# Shaping a nanobody against a bS18 acetyltransferase

How does a protein grip a surface that mixes greasy patches with charges of both signs? Burying a hydrocarbon is usually favorable, but polar groups must give up water and find new partners. That is the problem posed by our target, the [ribosomal protein bS18]-alanine N-acetyltransferase from Leeia.

Target: MSTPQIQRLGQHDLDALVELDAAAGPWPWNRNQFQGSLELGDRVYGYVQDGELLAFAIIQPVLDEASLLNIAVAASQQGQGIARTFLRSLLTTLAAEGIHKVFLEVRASNQPARALYTRLGFQSAGVRRNYYPIHGGREDADCMVLQLEAA

Starting nanobody: QVQLQESGGGLVQAGDSLRLSCTTSGSTFYINLVGWFRQAPGEEREFGASINRFGNTEYADSVKGRFTISRDNAKNTVYLQMNSLKAEDTAVYYCAADRGLGGVLLDNVDYWGQGTQVTVSS

Backbone model:
């Protein structure tokens, strides 16, 4: 197999993004959210191997900072360390493009994602109470930040 | 710097409708979450409604069914349509904005507008 590569995705990839996220976890973005990111100029990155989309990430750059708005690994590819490898490579790419700081928000209940972000050096910077909807209520979001080394 | 400018306030009668607008300017492409708070005389500022960049909304219980928030990203404008107004809706209405990354609840406001007065008489 070839080594997976990071590539920019666009409007042609909309169906693939929606399908991947819907299968990847319990709180998928809907089509309008993906369409919105594409139209609003967010950077949509794919982690692609032999034409297959293994994962995606959505980055909103603002000056020399960025926010990670969504990341998911294809259901068939989960449990193989792909999210960590992809996100580490993506962070290196962002640093090379002059990004110095990355923000994200994650559901308080999403321990696997929080553990991943912590291992990559993200640190908790606050909590947004009752931020995300759940069945029958709301849950908090952890706000995390990573400082990137200058490239 | 981001600036928020409200308009559309005024004096109306109970049962009337009013539409508030909030236009964002400055470095506005990264403002993900915009909404409205209101403050009656002698009371704390309270959340009314919010909308994120994707159109997902949140409403306080006191205004659900009567108020509708909407967003026109091309015009950098958020609207609050207020129907069936009551005397208790009298307040200064503040536009509020936050970088917010995925939620809809505006509980950590980065930017405030100056406010617009809405007065509902019986």
């Amino acid at each position: 197999m070839s080594t997976p590569q990071i590539q920019r995705l666009g409007q042609h990839d909309l169906d693939a993004l929606v399908e991947l996220d819907a299968a990847a976890g319990p709180w998928p973005w809907n089509r309008n959210q993906f369409q919105g990111s594409l139209e609003l100029g967010d950077r949509v990155y794919g982690y692609v191997q032999d034409g297959e989309l293994l994962a995606f990430a959505i980055i909103q750059p603002v000056l020399d900072e960025a926010s990670l708005l969504n990341i998911a690994v294809a259901a068939s590819q989960q449990g193989q360390g792909i999210a960590r490898t992809f996100l580490r490579s993506l962070l290196t790419t962002l640093a090379a493009e002059g990004i110095h700081k990355v923000f994200l928000e994650v559901r308080a209940s999403n321990q696997p994602a929080r553990a991943l972000y912590t291992r990559l050096g993200f640190q908790s910077a606050g909590v947004r109470r009752n931020y995300y909807p759940i069945h029958g209520g709301r849950e908090d979001a952890d706000c995390m930040v990573l400082q990137l080394e200058a490239a | 710097q981001v600036q928020l400018q409200e308009s559309g306030g005024g004096l109306v009668q109970a049962g009337d409708s009013l539409r508030l607008s909030c236009t964002t300017s400055g470095s506005t492409f990264y403002i993900n979450l915009v909404g409205w708070f209101r403050q009656a005389p002698g009371e704390e500022r309270e959340f009314g409604a919010s909308i994120n960049r994707f159109g997902n909304t949140e409403y306080a219980d006191s205004v659900k069914g009567r108020f509708t928030i909407s967003r026109d990203n091309a015009k950098n404008t958020v609207y609050l349509q207020m129907n069936s107004l009551k005397a208790e809706d009298t307040a200064v209405y503040y536009c509020a904005a936050d970088r917010g990354l995925g939620g809809v609840l505006l509980d950590n406001v980065d930017y405030w507008g100056q406010g617009t007065q809405v007065t509902v008489s019986s």

Every structure and effect here comes from comparing computed interfaces, and none is measured. A script chooses the swaps, always in the nanobody, and each design is compared with the template, the best so far. Numbering runs sequentially along each chain, without antibody conventions.

## 1. G102Y

G102Y, in CDR3, gives a large predicted gain. The starting nanobody has no reliable placement; now the ring rests against target Y131, Y132 and P133, and its backbone hydrogen-bonds to Y131. It plausibly supplies an anchor that glycine cannot. This becomes the template.

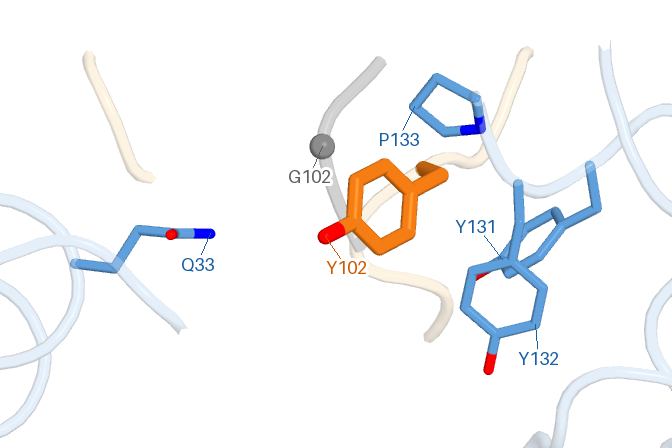
G102Y near target Y131, Y132 and P133, with the old binder laid onto the new pose (old side chain gray, new orange, target blue). In every panel, a dashed line is a polar contact in that particular model; the discussion ignores those that don't recur across predictions.

## 2. G100D, L101G, G103N

These CDR3 swaps are predicted to be very damaging, and the pose becomes uncertain. The template's glycines only graze the target, while L101 leans on target W29 and L69. Removing leucine or crowding the loop could each be responsible.

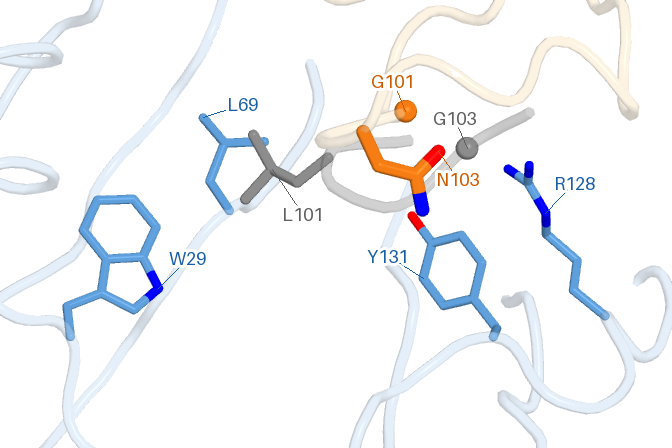
G103N and L101G laid onto the earlier pose, near target W29, L69, R128 and Y131.

## 3. N108D

N108D, also in CDR3, is predicted to diminish binding. Asparagine lies against target R128, but aspartate hardly reaches it, and binder Y102 loses target P133. An opposite charge nearby does not guarantee a salt bridge.

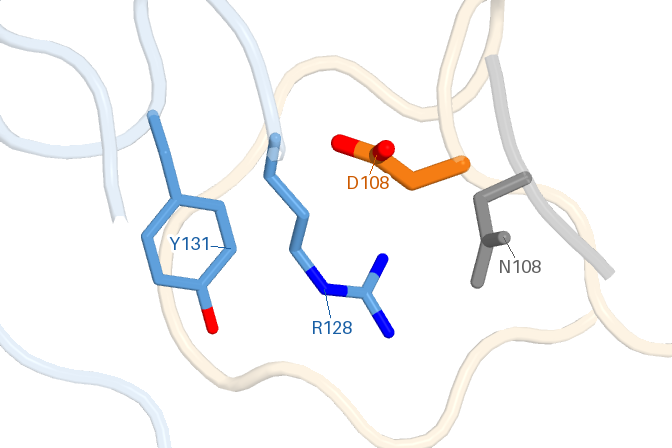
N108D beside target R128 and Y131.

## 4. Y102D

Y102D brings a large predicted loss. The ring's packing on target Y131, Y132 and P133 gives way to an unsettled pose, suggesting that this template relies on it.

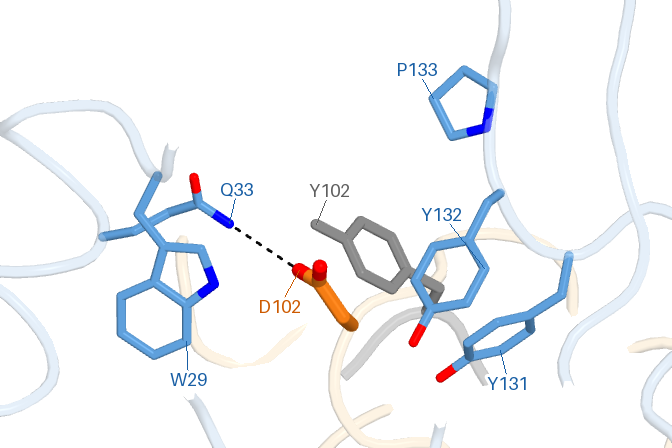
Y102D near target Y131, Y132 and P133.

## 5. D98S, Y102D

Paired with D98S in CDR3, the same swap is predicted to be tolerated, with little net change. D102 keeps the backbone bond and packing with target Y131. Position 98 gives up its salt bridge to target R128, but binder D110 forms one and N108 adds a backbone bond. This rearrangement may compensate for the missing ring. The template stays.

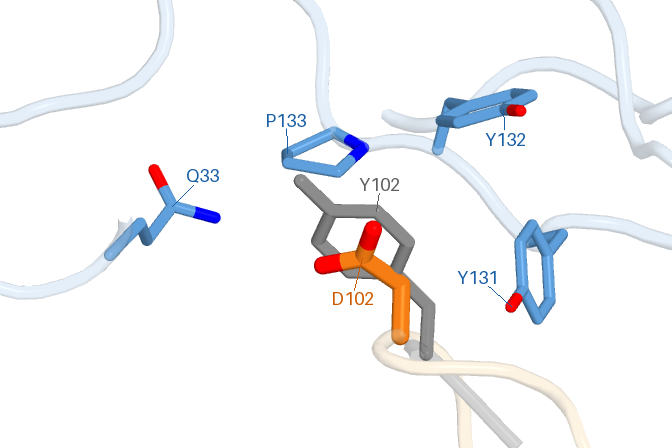
Y102D, in the design with D98S, near target Y131, Y132 and P133.

## 6. N32T, R53I, L101M

One swap in each CDR is predicted to diminish binding sharply, leaving no dependable pose. In the template, binder N32 hydrogen-bonds to target Q60, R53 pairs with target D42 while touching L40, and L101 meets target W29 and L69. Isoleucine cannot replace that salt bridge, though the blame may be shared.

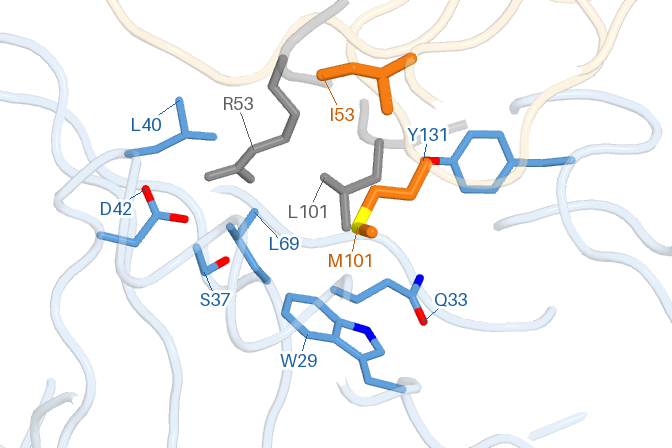
L101M and R53I near target W29, L40, D42 and L69.

## 7. R99T, L101T, G103A

The predicted loss from these CDR3 swaps is large, again without a settled pose. R99 had lain against target F103, and L101 against target W29 and L69. Two short threonines may fail to reach those hydrophobic partners.

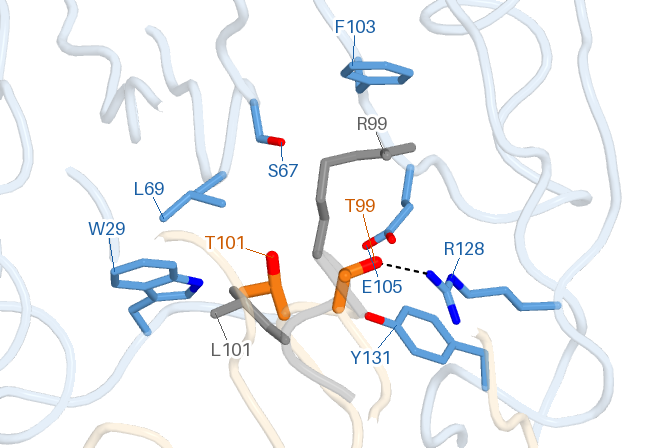
L101T and R99T near target W29, L69 and F103.

## 8. N32K, N56E, D107E

This trio is predicted to be advantageous and becomes the template. K32 keeps the hydrogen bond to target Q60. Two positions that lacked steady partners now engage: E56 in CDR2 hydrogen-bonds to target N30 and N32, and E107 in CDR3 pairs with target R129. Longer reach may help, but the pose also shifts, bringing binder F54 onto target W29 and taking L101 off W29 and L69.

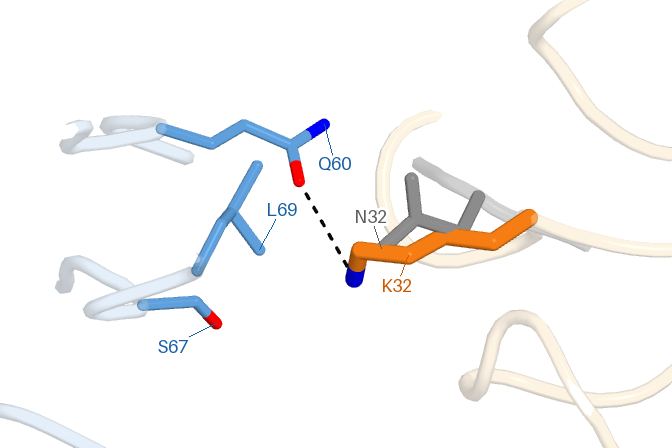
N32K near target Q60, S67 and L69.

## 9. E56R, Y102N

Together, these are predicted to be strongly damaging. R56 finds no lasting partner where glutamate bonded to target N30 and N32. N102 makes a backbone bond to target Y131 but lacks the ring's packing, and binder F54 leaves target W29. Both CDR2 and CDR3 appear to lose grip.

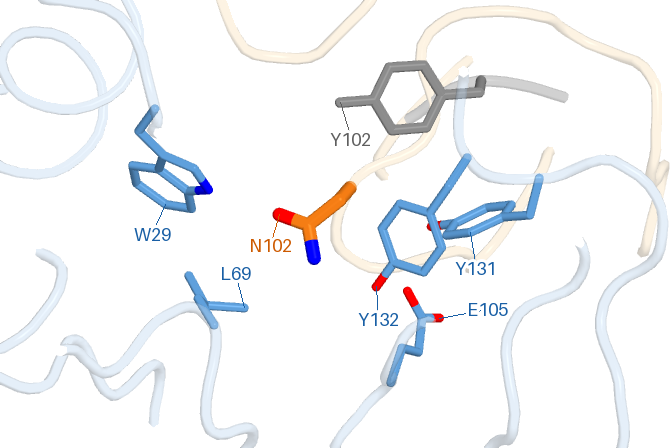
Y102N near target W29, Y131 and Y132, with the old binder laid onto the new pose.

## 10. F29A, G103N

F29A and G103N yield a predicted gain, and we carry both forward. In CDR1, alanine still touches target V62 and adds a backbone bond to Q60, perhaps because a smaller residue lets the loop approach. Binder N103 now rests on target Y131, which glycine only brushed.

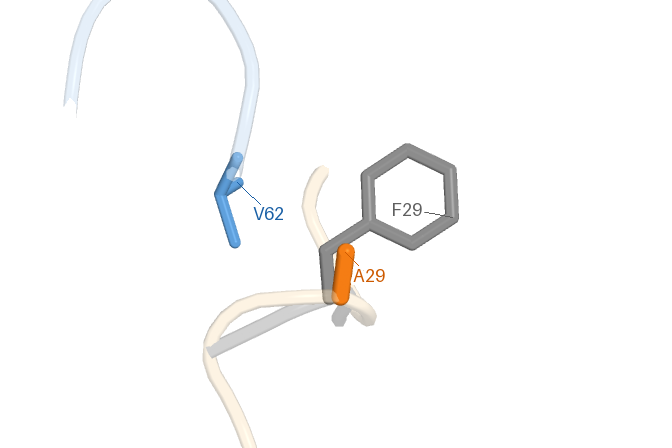
F29A beside target V62.

## 11. L101R, N108E

Predicted binding falls steeply with L101R and N108E. Yet R101 gains a salt bridge to target E105 and packing on L69, while E108 keeps its hold on target R128. The cost may lie elsewhere: binder E58 and V104 both lose target R138, and Y102 loses its bond to target Q33.

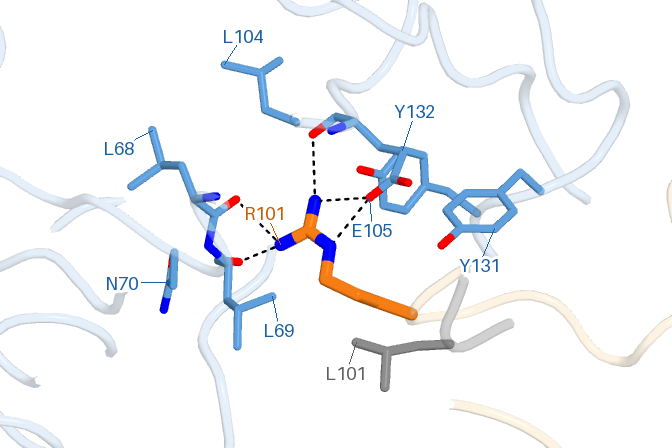
L101R near target L69, E105 and Y131.

## 12. K32T, F54W, N108Q

This combination is predicted to be highly damaging. Threonine falls short of bonding to target Q60. W54 preserves the phenylalanine's contacts, and Q108 trades a bond with target R128 for one to the R129 backbone. Binder Y102 also loses bonds to target Q33 and R138, so the harm may be spread out.

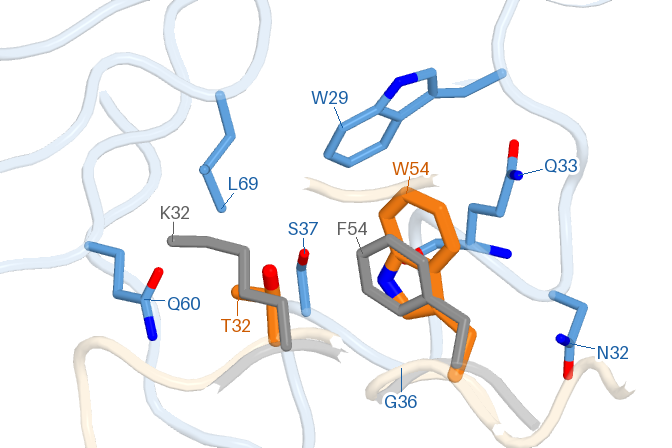
F54W and K32T near target W29, Q33, G36 and Q60.

## 13. N103A, V104L, L105N

These CDR3 swaps are predicted to boost binding, giving a new template. A103 still packs on target Y131, while L104 gives up valine's contact with target R138. Binder N105 replaces packing on target R129 with hydrogen bonds to the backbone of R129 and N130. An amide suits exposed backbone, a possible source of the gain.

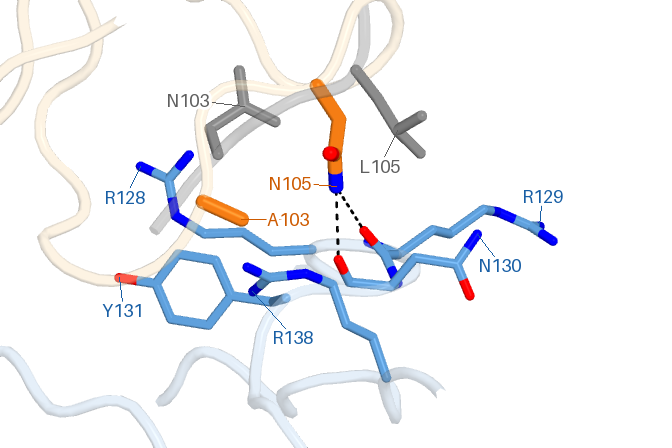
L105N and N103A near target R129, N130 and Y131.

## 14. A29Y, R53Y, F54Q

Here the predicted loss is large. Binder Y29 drops the backbone bond to target Q60, and Y53 reduces the salt bridge with target D42 to a hydrogen bond. Q54 bonds to target Q33 and S37 but abandons phenylalanine's packing on G36 and L40. The new polar contacts apparently cannot repay these losses.

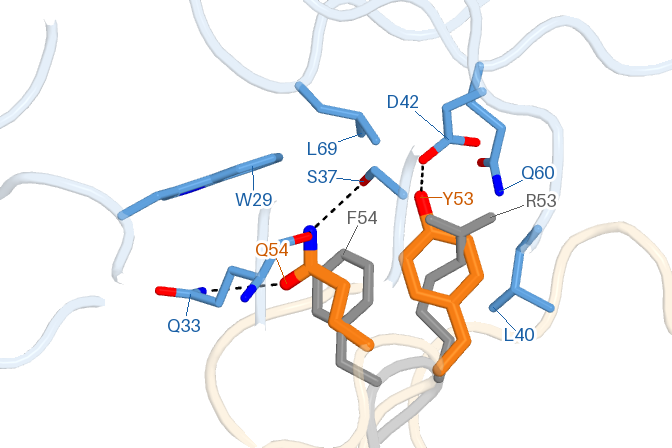
F54Q and R53Y near target W29, Q33, S37, L40 and D42.

## 15. Y30R, N108D

Y30R with N108D is predicted to be advantageous, and both enter the template. In CDR1, R30 keeps the packing on target V62 and turns a hydrogen bond with E65 into a salt bridge. D108 now pairs with target R128, as it did not in design 3. The altered setting may allow this, although neither swap can be credited alone.

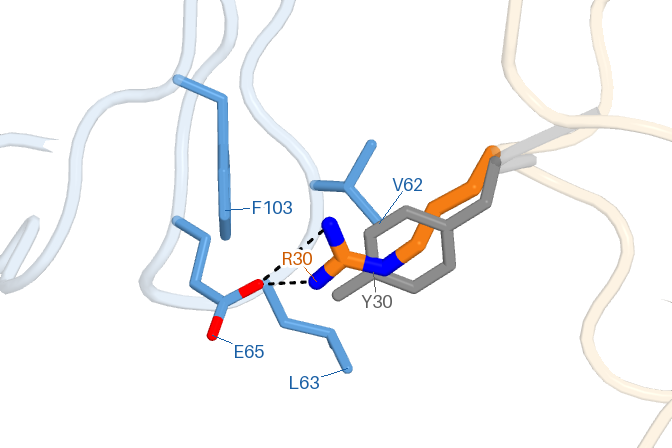
Y30R beside target V62 and E65.

## 16. G100I, Y102G

These swaps are predicted to diminish binding greatly. I100 adds packing on target E105, R128 and Y131, but G102 retains only a glancing touch on Y131, losing Y132 and the bonds to W29 and R138. Binder D108 also loses its salt bridge. Added bulk at 100 seems no substitute for the ring.

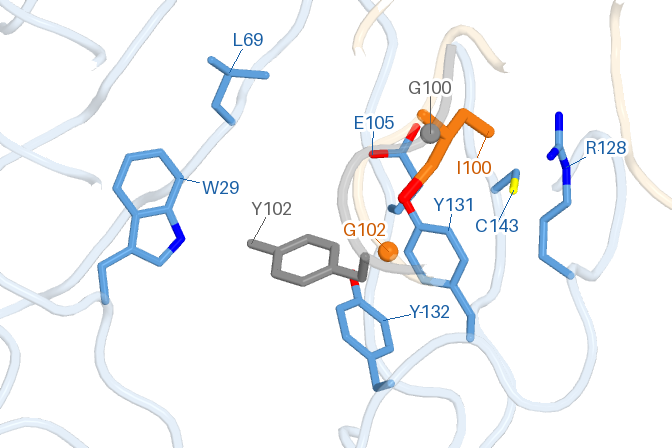
Y102G and G100I near target W29, E105, R128, Y131 and Y132.

## What this target wants

Design 15 is the best overall, with a confidently modelled interface and a large predicted gain over the start.

Final nanobody: QVQLQESGGGLVQAGDSLRLSCTTSGSTARIKLVGWFRQAPGEEREFGASINRFGETEYADSVKGRFTISRDNAKNTVYLQMNSLKAEDTAVYYCAADRGLYALNLEDVDYWGQGTQVTVSS

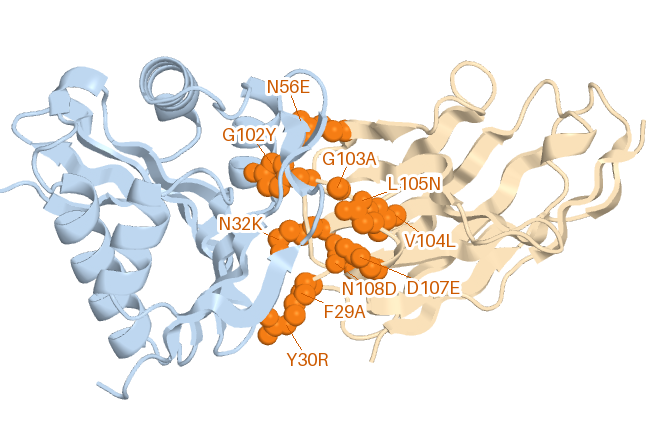
The final complex, with target pale blue, binder pale orange and changed side chains as orange spheres.

The predictions favor two aromatic anchors on the binder: Y102 against target Y131 and Y132, and F54 against the patch formed by target W29, Q33, G36 and L40. Around them, they favor matched charges, with binder R30 and R53 facing target E65 and D42, binder D98 and D108 facing target R128, and binder E58 facing target R138.

Hydrogen bonds complete the fit: binder K32 reaches target Q60, E56 meets target N30 and Q33, and N105 holds the backbone of target R129 and N130. Alanine suffices at binder positions 29 and 103. Many of these preferences rest on grouped swaps.

The predictions discourage removing the ring at 102, tolerated only alongside D98S. They also caution against replacing G100, L101 or R53, or putting threonine at 32, although those swaps always had company. Above all, avoid judging a new contact by itself, because its predicted worth depends on what the rest of the interface keeps.